The target was the probable chemoreceptor glutamine deamidase CheD from Methanomicrobiaceae: MDKKNTSGSQGSNVGIGDFKTGNTQISSIGLGSCVAFILYDRKQKTGGLAHVMLPESNGRSERPAKFADTAVPHLIHEMEKSGSSRQNLSAYLVGGASMFQQFKGNLDIGKRNVIALKHCLDEHHIYLESEDIGGTSGRSVLFYPEDGGKICIRRADGKCYDL

The starting design was a helical minibinder of 84 residues: NKEKIKKIVKRFFKELDDLKDDEEEDLLITFYQLLEEYHFEFKKFSKAEKQEAIKLFYKELKERGYSEEEIKILLDMLKNVLNN

In silico complex, binder last:
């Protein structure tokens, strides 16, 4: 995805339906009903983040990180390509809020995304270490594989904390 | 300033175009989820900036050929997000 890496930090943000793996900071800004699905390998000090938008791909394969059911196996595979063993991976989920429930199109997509991700993690035997999901406040997440896998959360209501 | 608002709206619609999978059902869902993602920026808008954003959203939707009925629905979503 990156055309050129001159500083190493400009391409750290993961947009809707995208993913990134590596050993440097990875972020996902403005999570509403989307979920940041994070994997961390403590031994390799590497991680991955997928910005999941919808629970089910329904056979679509072009953007595997966009859907919970494809994002989980895809990100695991990407971590394994970098040398991880899936037994060493810990998962984290951030997001899945219902920010504007008064809209007619509000189908509680956040809850559905979380349920689908948890189901897929269980199917693939990936340990879910921690989560910050649901509610009505949007979140942004900064993930630091190089700093022990630290996950910092910024909420739309102004609260900031580590997961 | 109007140039800041124009830049934000253009970025929104670039992302919308990139994310659309299904024209009718995915449009409403995709538009809503992008509004959620952009709420951090929208919260900072003044009243005048909100009015400018509504005008620019209308222009972008019209240029993409959406019906007046579709535009009304989408702008009602935007106005609700801008005011909350």
């Amino acid at each position: 995805m990156d055309k050129k890496n001159t500083s190493g930090s400009q391409g750290s943000n993961v947009g809707i339906g995208d993913f990134k793996t590596g050993n440097t900071q990875i972020s996902s800004i403005g999570l509403g009903s989307c979920v940041a699905f994070i994997l961390y390998d403590r031994k390799q000090k590497t991680g991955g983040l997928a910005h999941v938008m919808l629970p089910e791909s329904n056979g679509r394969s072009e953007r595997p990180a966009k859907f919970a059911d494809t994002a989980v196996p895809h990100l695991i595979h990407e971590m394994e390509k970098s040398g991880s063993s899936r037994q060493n991976l810990s998962a984290y989920l951030v997001g899945g809020a219902s920010m504007f429930q008064q809209f007619k199109g509000n189908l509680d997509i956040g809850k559905r995304n979380v349920i689908a991700l948890k189901h897929c993690l269980d199917e693939h035997h990936i340990y879910l270490e921690s989560e910050d999901i649901g509610g009505t406040s949007g979140r942004s997440v900064l993930f630091y594989p190089e700093d022990g896998g630290k996950i910092c959360i910024r909420r739309a209501d102004g609260k900031c904390y580590d997961l | 300033n109007k140039e800041k608002i124009k830049k934000i709206v253009k970025r929104f619609f670039k992302e919308l175009d990139d994310l659309k999978d299904d024209e009718e059902e995915d449009l409403l869902i995709t538009f809503y989820q992008l509004l959620e993602e952009y709420h951090f920026e929208f919260k900072k808008f003044s009243k005048a900036e909100k009015q400018e954003a509504i005008k620019l959203f209308y222009k972008e939707l019209k240029e993409r050929g959406y019906s007046e009925e579709e535009i009304k629905i989408l702008l009602d979503m935007l106005k609700n997000v801008l005011n909350n």

The site on CheD consisted mostly of loops. It included a glycine-rich stretch from G30 to S33, hydrophobic side chains such as I16, M53, M99, F100 and F103, and the basic residues R60, R63 and K66. The binder laid helix 2 across this surface, while the end of helix 1 and the following acidic loop met the basic residues, and helix 4 rested against the target's F100 loop. Nothing was tested in the laboratory; all structures and effects on binding were computed.

The first candidate combined E37T, N80Y and V81Y, and its predicted binding came out weaker than for the starting design. T37 kept the glutamate's contact with target I16 but no longer reached G30. Y80 traded a hydrogen bond to target Q102, and packing on Q102 and F103, for contact with F100. Y81 lay against target M99 and F100, while binder E36 lost touch with F100. The cost could not be assigned to any one replacement, and the start remained the running best.

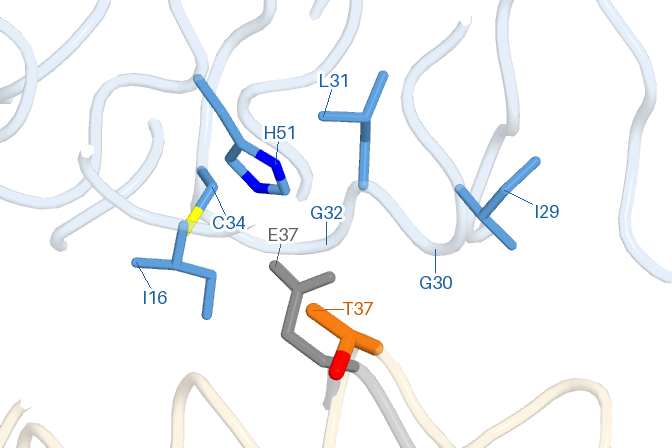
E37T, with the old side chain in gray, the new one in orange, and target residues including I16, G30 and H51 in blue. Here and below, any dashes link polar atoms that lie close in one sampled model; the text counts only contacts that most of the models share.

After Q33L, E36F and H39V, the binder was predicted to hold the target far more loosely than the running best did. Q33 had hydrogen-bonded to target S33 and the M53 backbone, E36 to the side chain and backbone of S33, and H39 had rested on target M99 and F100. The new side chains could make no such bonds, a plausible cause, but the complex was too uncertain to show their contacts. The candidate was dropped.

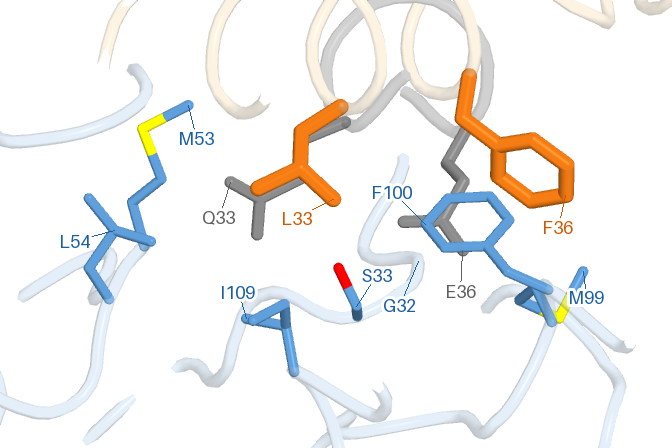
E36F and Q33L near target S33, M53, M99 and F100.

Introducing K7E, E15L and H39F increased the predicted affinity. F39 kept the histidine's contacts with target M99 and F100 and added A156; a nonpolar ring may have suited those greasy neighbours better. L15 touched target S7, where the glutamate had had no lasting partner, and binder position 7 stayed off the interface. Binder N80 lost its hydrogen bond to target Q102. The replacements were never separated, so they shared the credit, and all entered the running best.

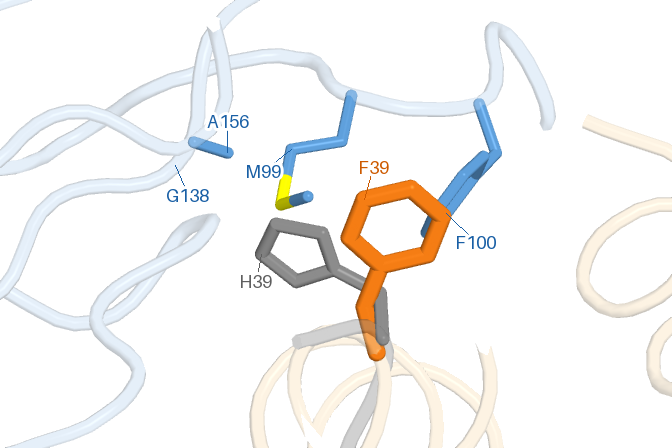
H39F beside target M99, F100 and A156.

E37Y, made alone, amounted to an upgrade in modelled binding. In the running best the glutamate had touched only target I16, whereas the tyrosine spread over target I16, I29, G30 and H51. A broad ring probably covered this largely nonpolar patch better than a carboxylate, which is costly to remove from water. Binder L19, I29 and L34 also gained packing, on target M53, L54 and I16 respectively, although binder F39 and F40 lost some. Y37 was carried forward.

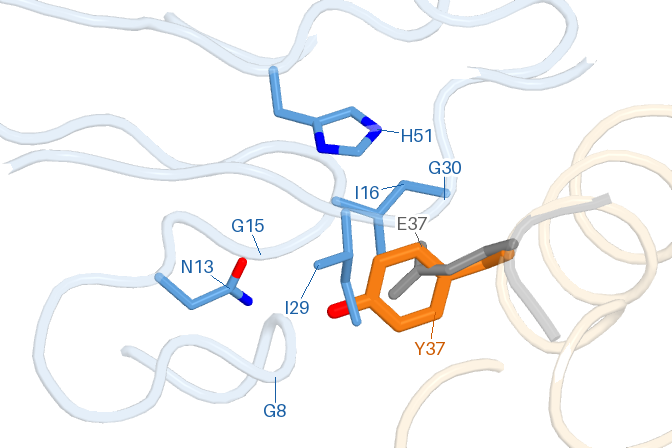
E37Y with target I16, I29, G30 and H51.

Applied to this binder, Q33I was predicted to be beneficial. The glutamine had hydrogen-bonded to target S33 and the M53 backbone and touched C34 and M53; the isoleucine kept only the packing on M53. The binder shifted, however, and its E36 gained a hydrogen bond to the target M99 backbone, while its E25 took over from D21 at target R60 and K66. The compact hydrophobic side chain may have allowed a better seating that outweighed the lost bonds. I33 joined the running best.

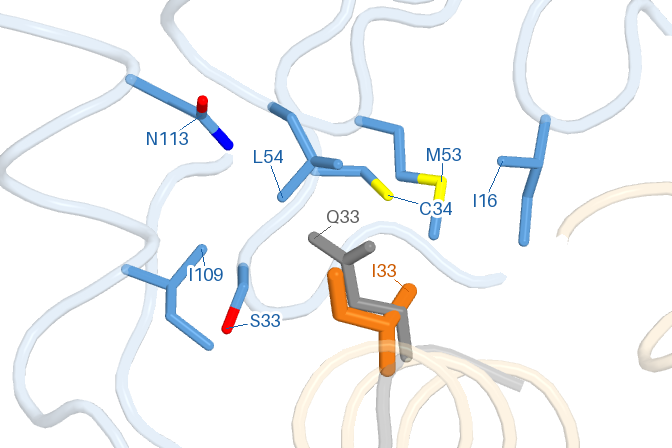
Q33I among target S33, C34, M53 and I109.

With E36D, computed binding came out far weaker than for the running best. The aspartate retained the charge, the hydrogen bonds to target S33 and the packing on M99 and F100. It lost the bond to the M99 backbone and the packing on target G32 and S33, and binder Y32 lost its bond to the target F100 backbone. Being one methylene shorter apparently kept it from bridging the two target loops as glutamate had. E36 stayed.

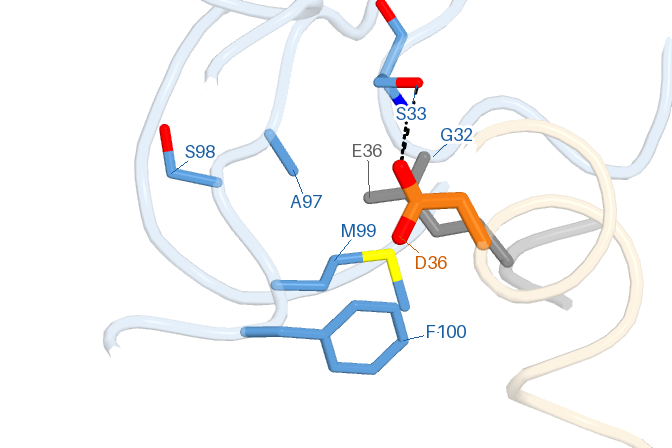
E36D with target G32, S33, M99 and F100.

After D26E, the binder was expected to hold on about as tightly as the running best. The aspartate had made no persistent contact, and the longer glutamate formed a salt bridge with target R60. Binder D21 also paired with R60, while binder E25 let go of it. The neighbouring acids seemed to substitute for each other without net gain, and the replacement was not kept.

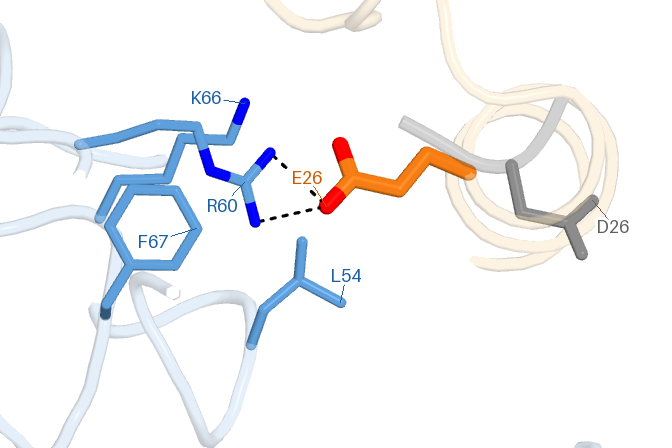
D26E near target R60, K66 and F67.

Introducing L28Y left the predicted affinity essentially unchanged. Neither leucine nor tyrosine engaged the target steadily from this position on helix 2, so the added ring presumably had nothing to contribute. The running best retained L28.

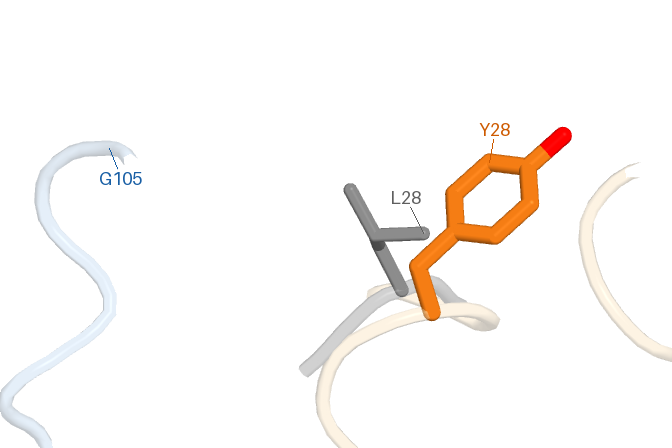
L28Y with target G105.

N84Q was a neutral replacement in the predictions. The binder's terminal asparagine had only grazed target Q102, and the glutamine settled against F100. Chain ends are often mobile, which may explain why the added contact brought no clear benefit. It was not adopted.

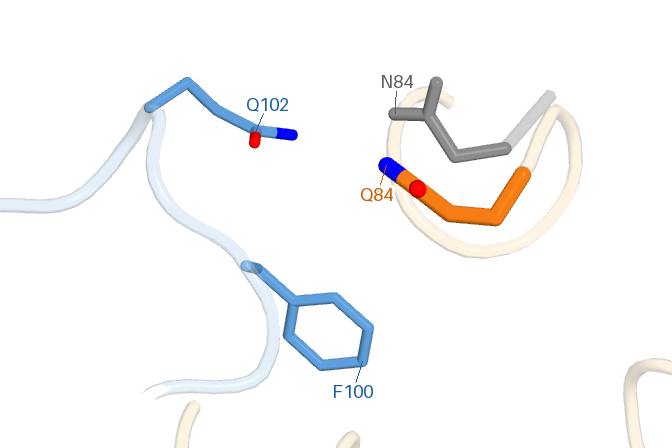
N84Q beside target F100 and Q102.

Applied to the same running best, N80I was also predicted to be neutral. The isoleucine kept the asparagine's contact with target F103 and added Q102, but binder Y32 and E36 lost their hydrogen bonds to the backbone of target F100 and M99, respectively. Gains and losses may have cancelled, and N80 stayed.

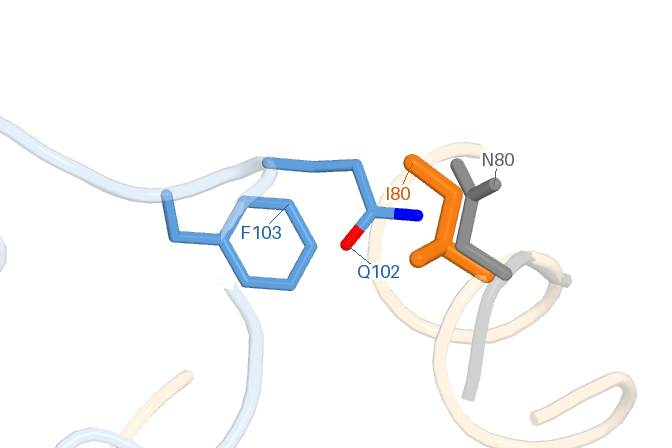
N80I next to target Q102 and F103.

With E36Y, M77V and N80L, modelled binding came out far weaker than for the running best. Y36 still touched target G32 and M99 but made none of the glutamate's hydrogen bonds, and the binder moved on the site. V77 preserved the methionine's contact with target F103, while L80 switched from F103 to F100. Given the result for E36D, position 36 was the likeliest cause, though it was not isolated here. None of the three was kept.

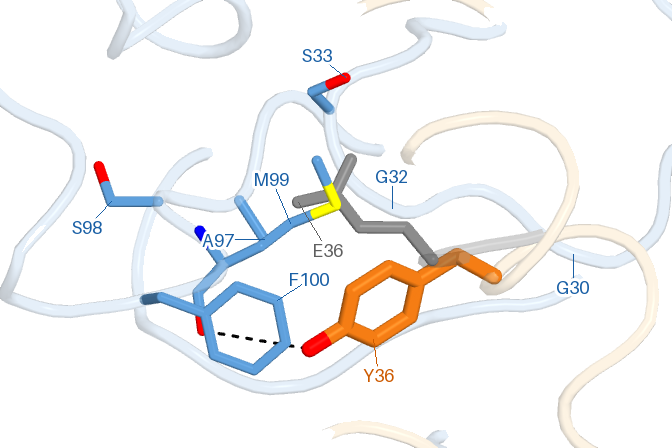
E36Y among target G32, S33, M99 and F100.

After L34Q, Y37E and N80S, the binder's predicted hold was far looser than that of the running best. Binder position 34 only brushed target I16 before and after, and S80 stayed on target F103. The clearest change was at binder position 37, where glutamate kept target I16 and G30 but gave up I29 and H51. This agreed with the earlier benefit of tyrosine, although the other replacements may have contributed. The candidate was set aside.

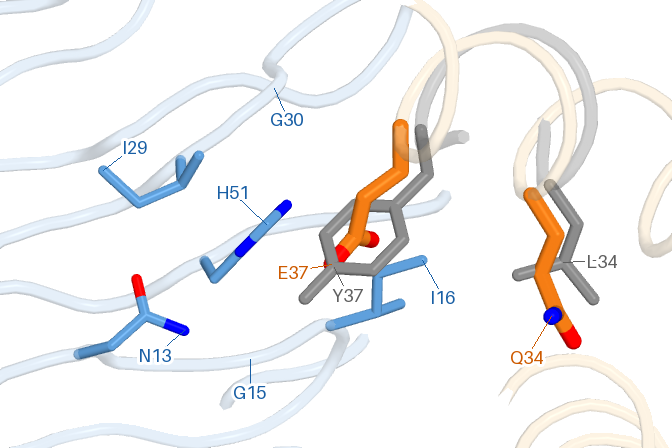
Y37E and L34Q near target I16, I29, G30 and H51.

Introducing L19W, T30M and E36F sharply decreased the predicted affinity. Binder L19 had packed against target I16 and M53, T30 against M53, and E36 had linked target S33 and M99. No reliable arrangement of the new complex emerged, so its contacts could not explain the result. Losing the glutamate was a reasonable suspect, as was extra bulk around M53. The running best stood.

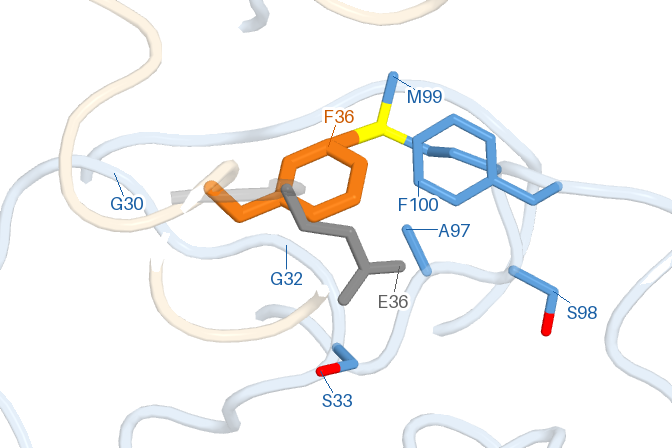
E36F with target G32, S33, M99 and F100.

Together, I33N, F39Y and N80I were a downgrade to computed binding. N33 added contact with target C34 and restored the hydrogen bond to the M53 backbone that glutamine had once made, while binder L19 lost its packing on M53. Y39 touched target M99 and F100 as phenylalanine had, and I80 again added Q102. Since N80I alone had been neutral, suspicion fell on the more polar side chains at 33 and 39, without distinguishing between them. The set was not carried forward.

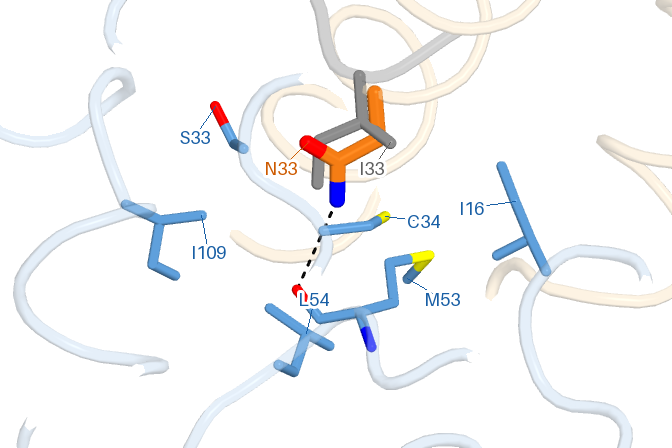
I33N beside target S33, C34 and M53.

Applied alone, E36R was predicted to be strongly detrimental. The complex could not be modelled with confidence, leaving the arginine's contacts unknown. Arginine is longer, positively charged and a hydrogen-bond donor, so it probably could not replace a carboxylate that accepted bonds from target S33 and the M99 backbone. E36 was retained.

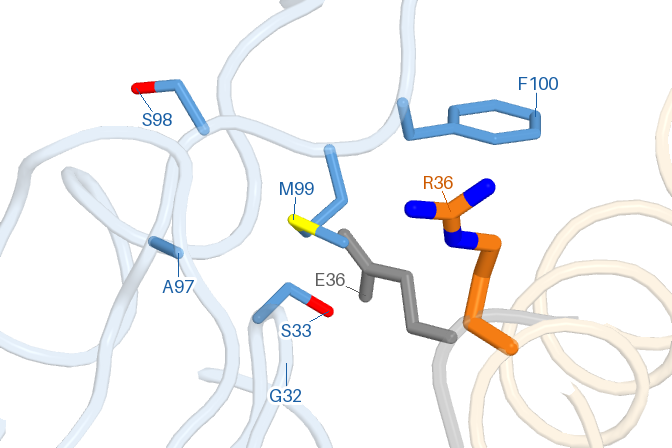
E36R near target S33, S98, M99 and F100.

With E25F, predicted binding came out about equal to the running best. The glutamate's salt bridges to target R60 and K66 disappeared, and the phenylalanine found no stable partner. Binder D21 picked up R60, again suggesting that the acids in this region could cover for one another. The replacement was not kept.

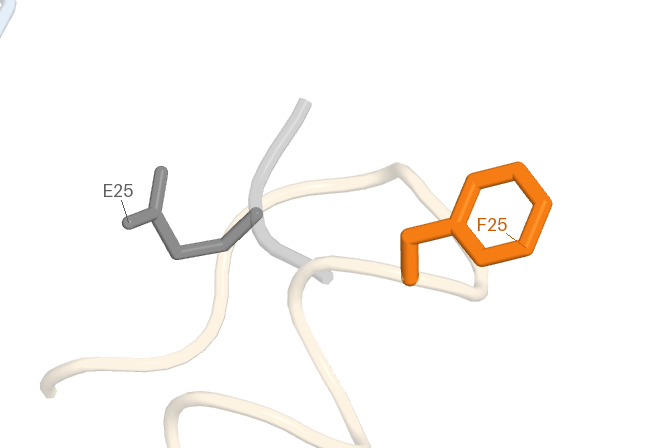
E25F, with the old binder laid onto the new pose and no target residue close enough to be drawn.

The best design overall was the one reached with Q33I, which also carried K7E, E15L, E37Y and H39F. It was predicted to bind far better than the start, through a confidently modelled interface.

Its sequence was: NKEKIKEIVKRFFKLLDDLKDDEEEDLLITFYILLEYYFFEFKKFSKAEKQEAIKLFYKELKERGYSEEEIKILLDMLKNVLNN

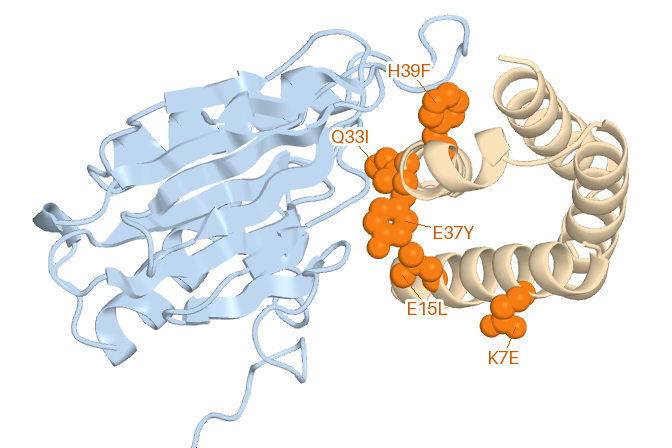
The whole final complex, with the target in pale blue, the binder in pale orange and the side chains that differ from the start as orange spheres.

The predictions favored an interface carried by binder helix 2, above all by a glutamate at 36 that hydrogen-bonded to target S33 and the M99 backbone. Beside it they favored tyrosine at 37, covering target I16, I29, G30 and H51, and isoleucine at 33 against target M53. Phenylalanine at 39, on target M99 and F100, fitted the same hydrophobic theme, though its benefit was never isolated. Binder Y32, M77 and V81 completed the packing around target F100 and F103, and binder L19 covered target I16 and M53, but none of these was varied alone.

Facing target R60, R63 and K66, the favored design had a cluster of acids whose exact pairings seemed to matter little. Single replacements at binder positions 25, 26, 28, 80 and 84 offered no clear gain. The changes to avoid, on these predictions, were giving up the ring at 37, trading isoleucine at 33 for an amide merely to add a hydrogen bond, and especially replacing E36: every candidate that did so fared far worse, even with a residue as similar as aspartate.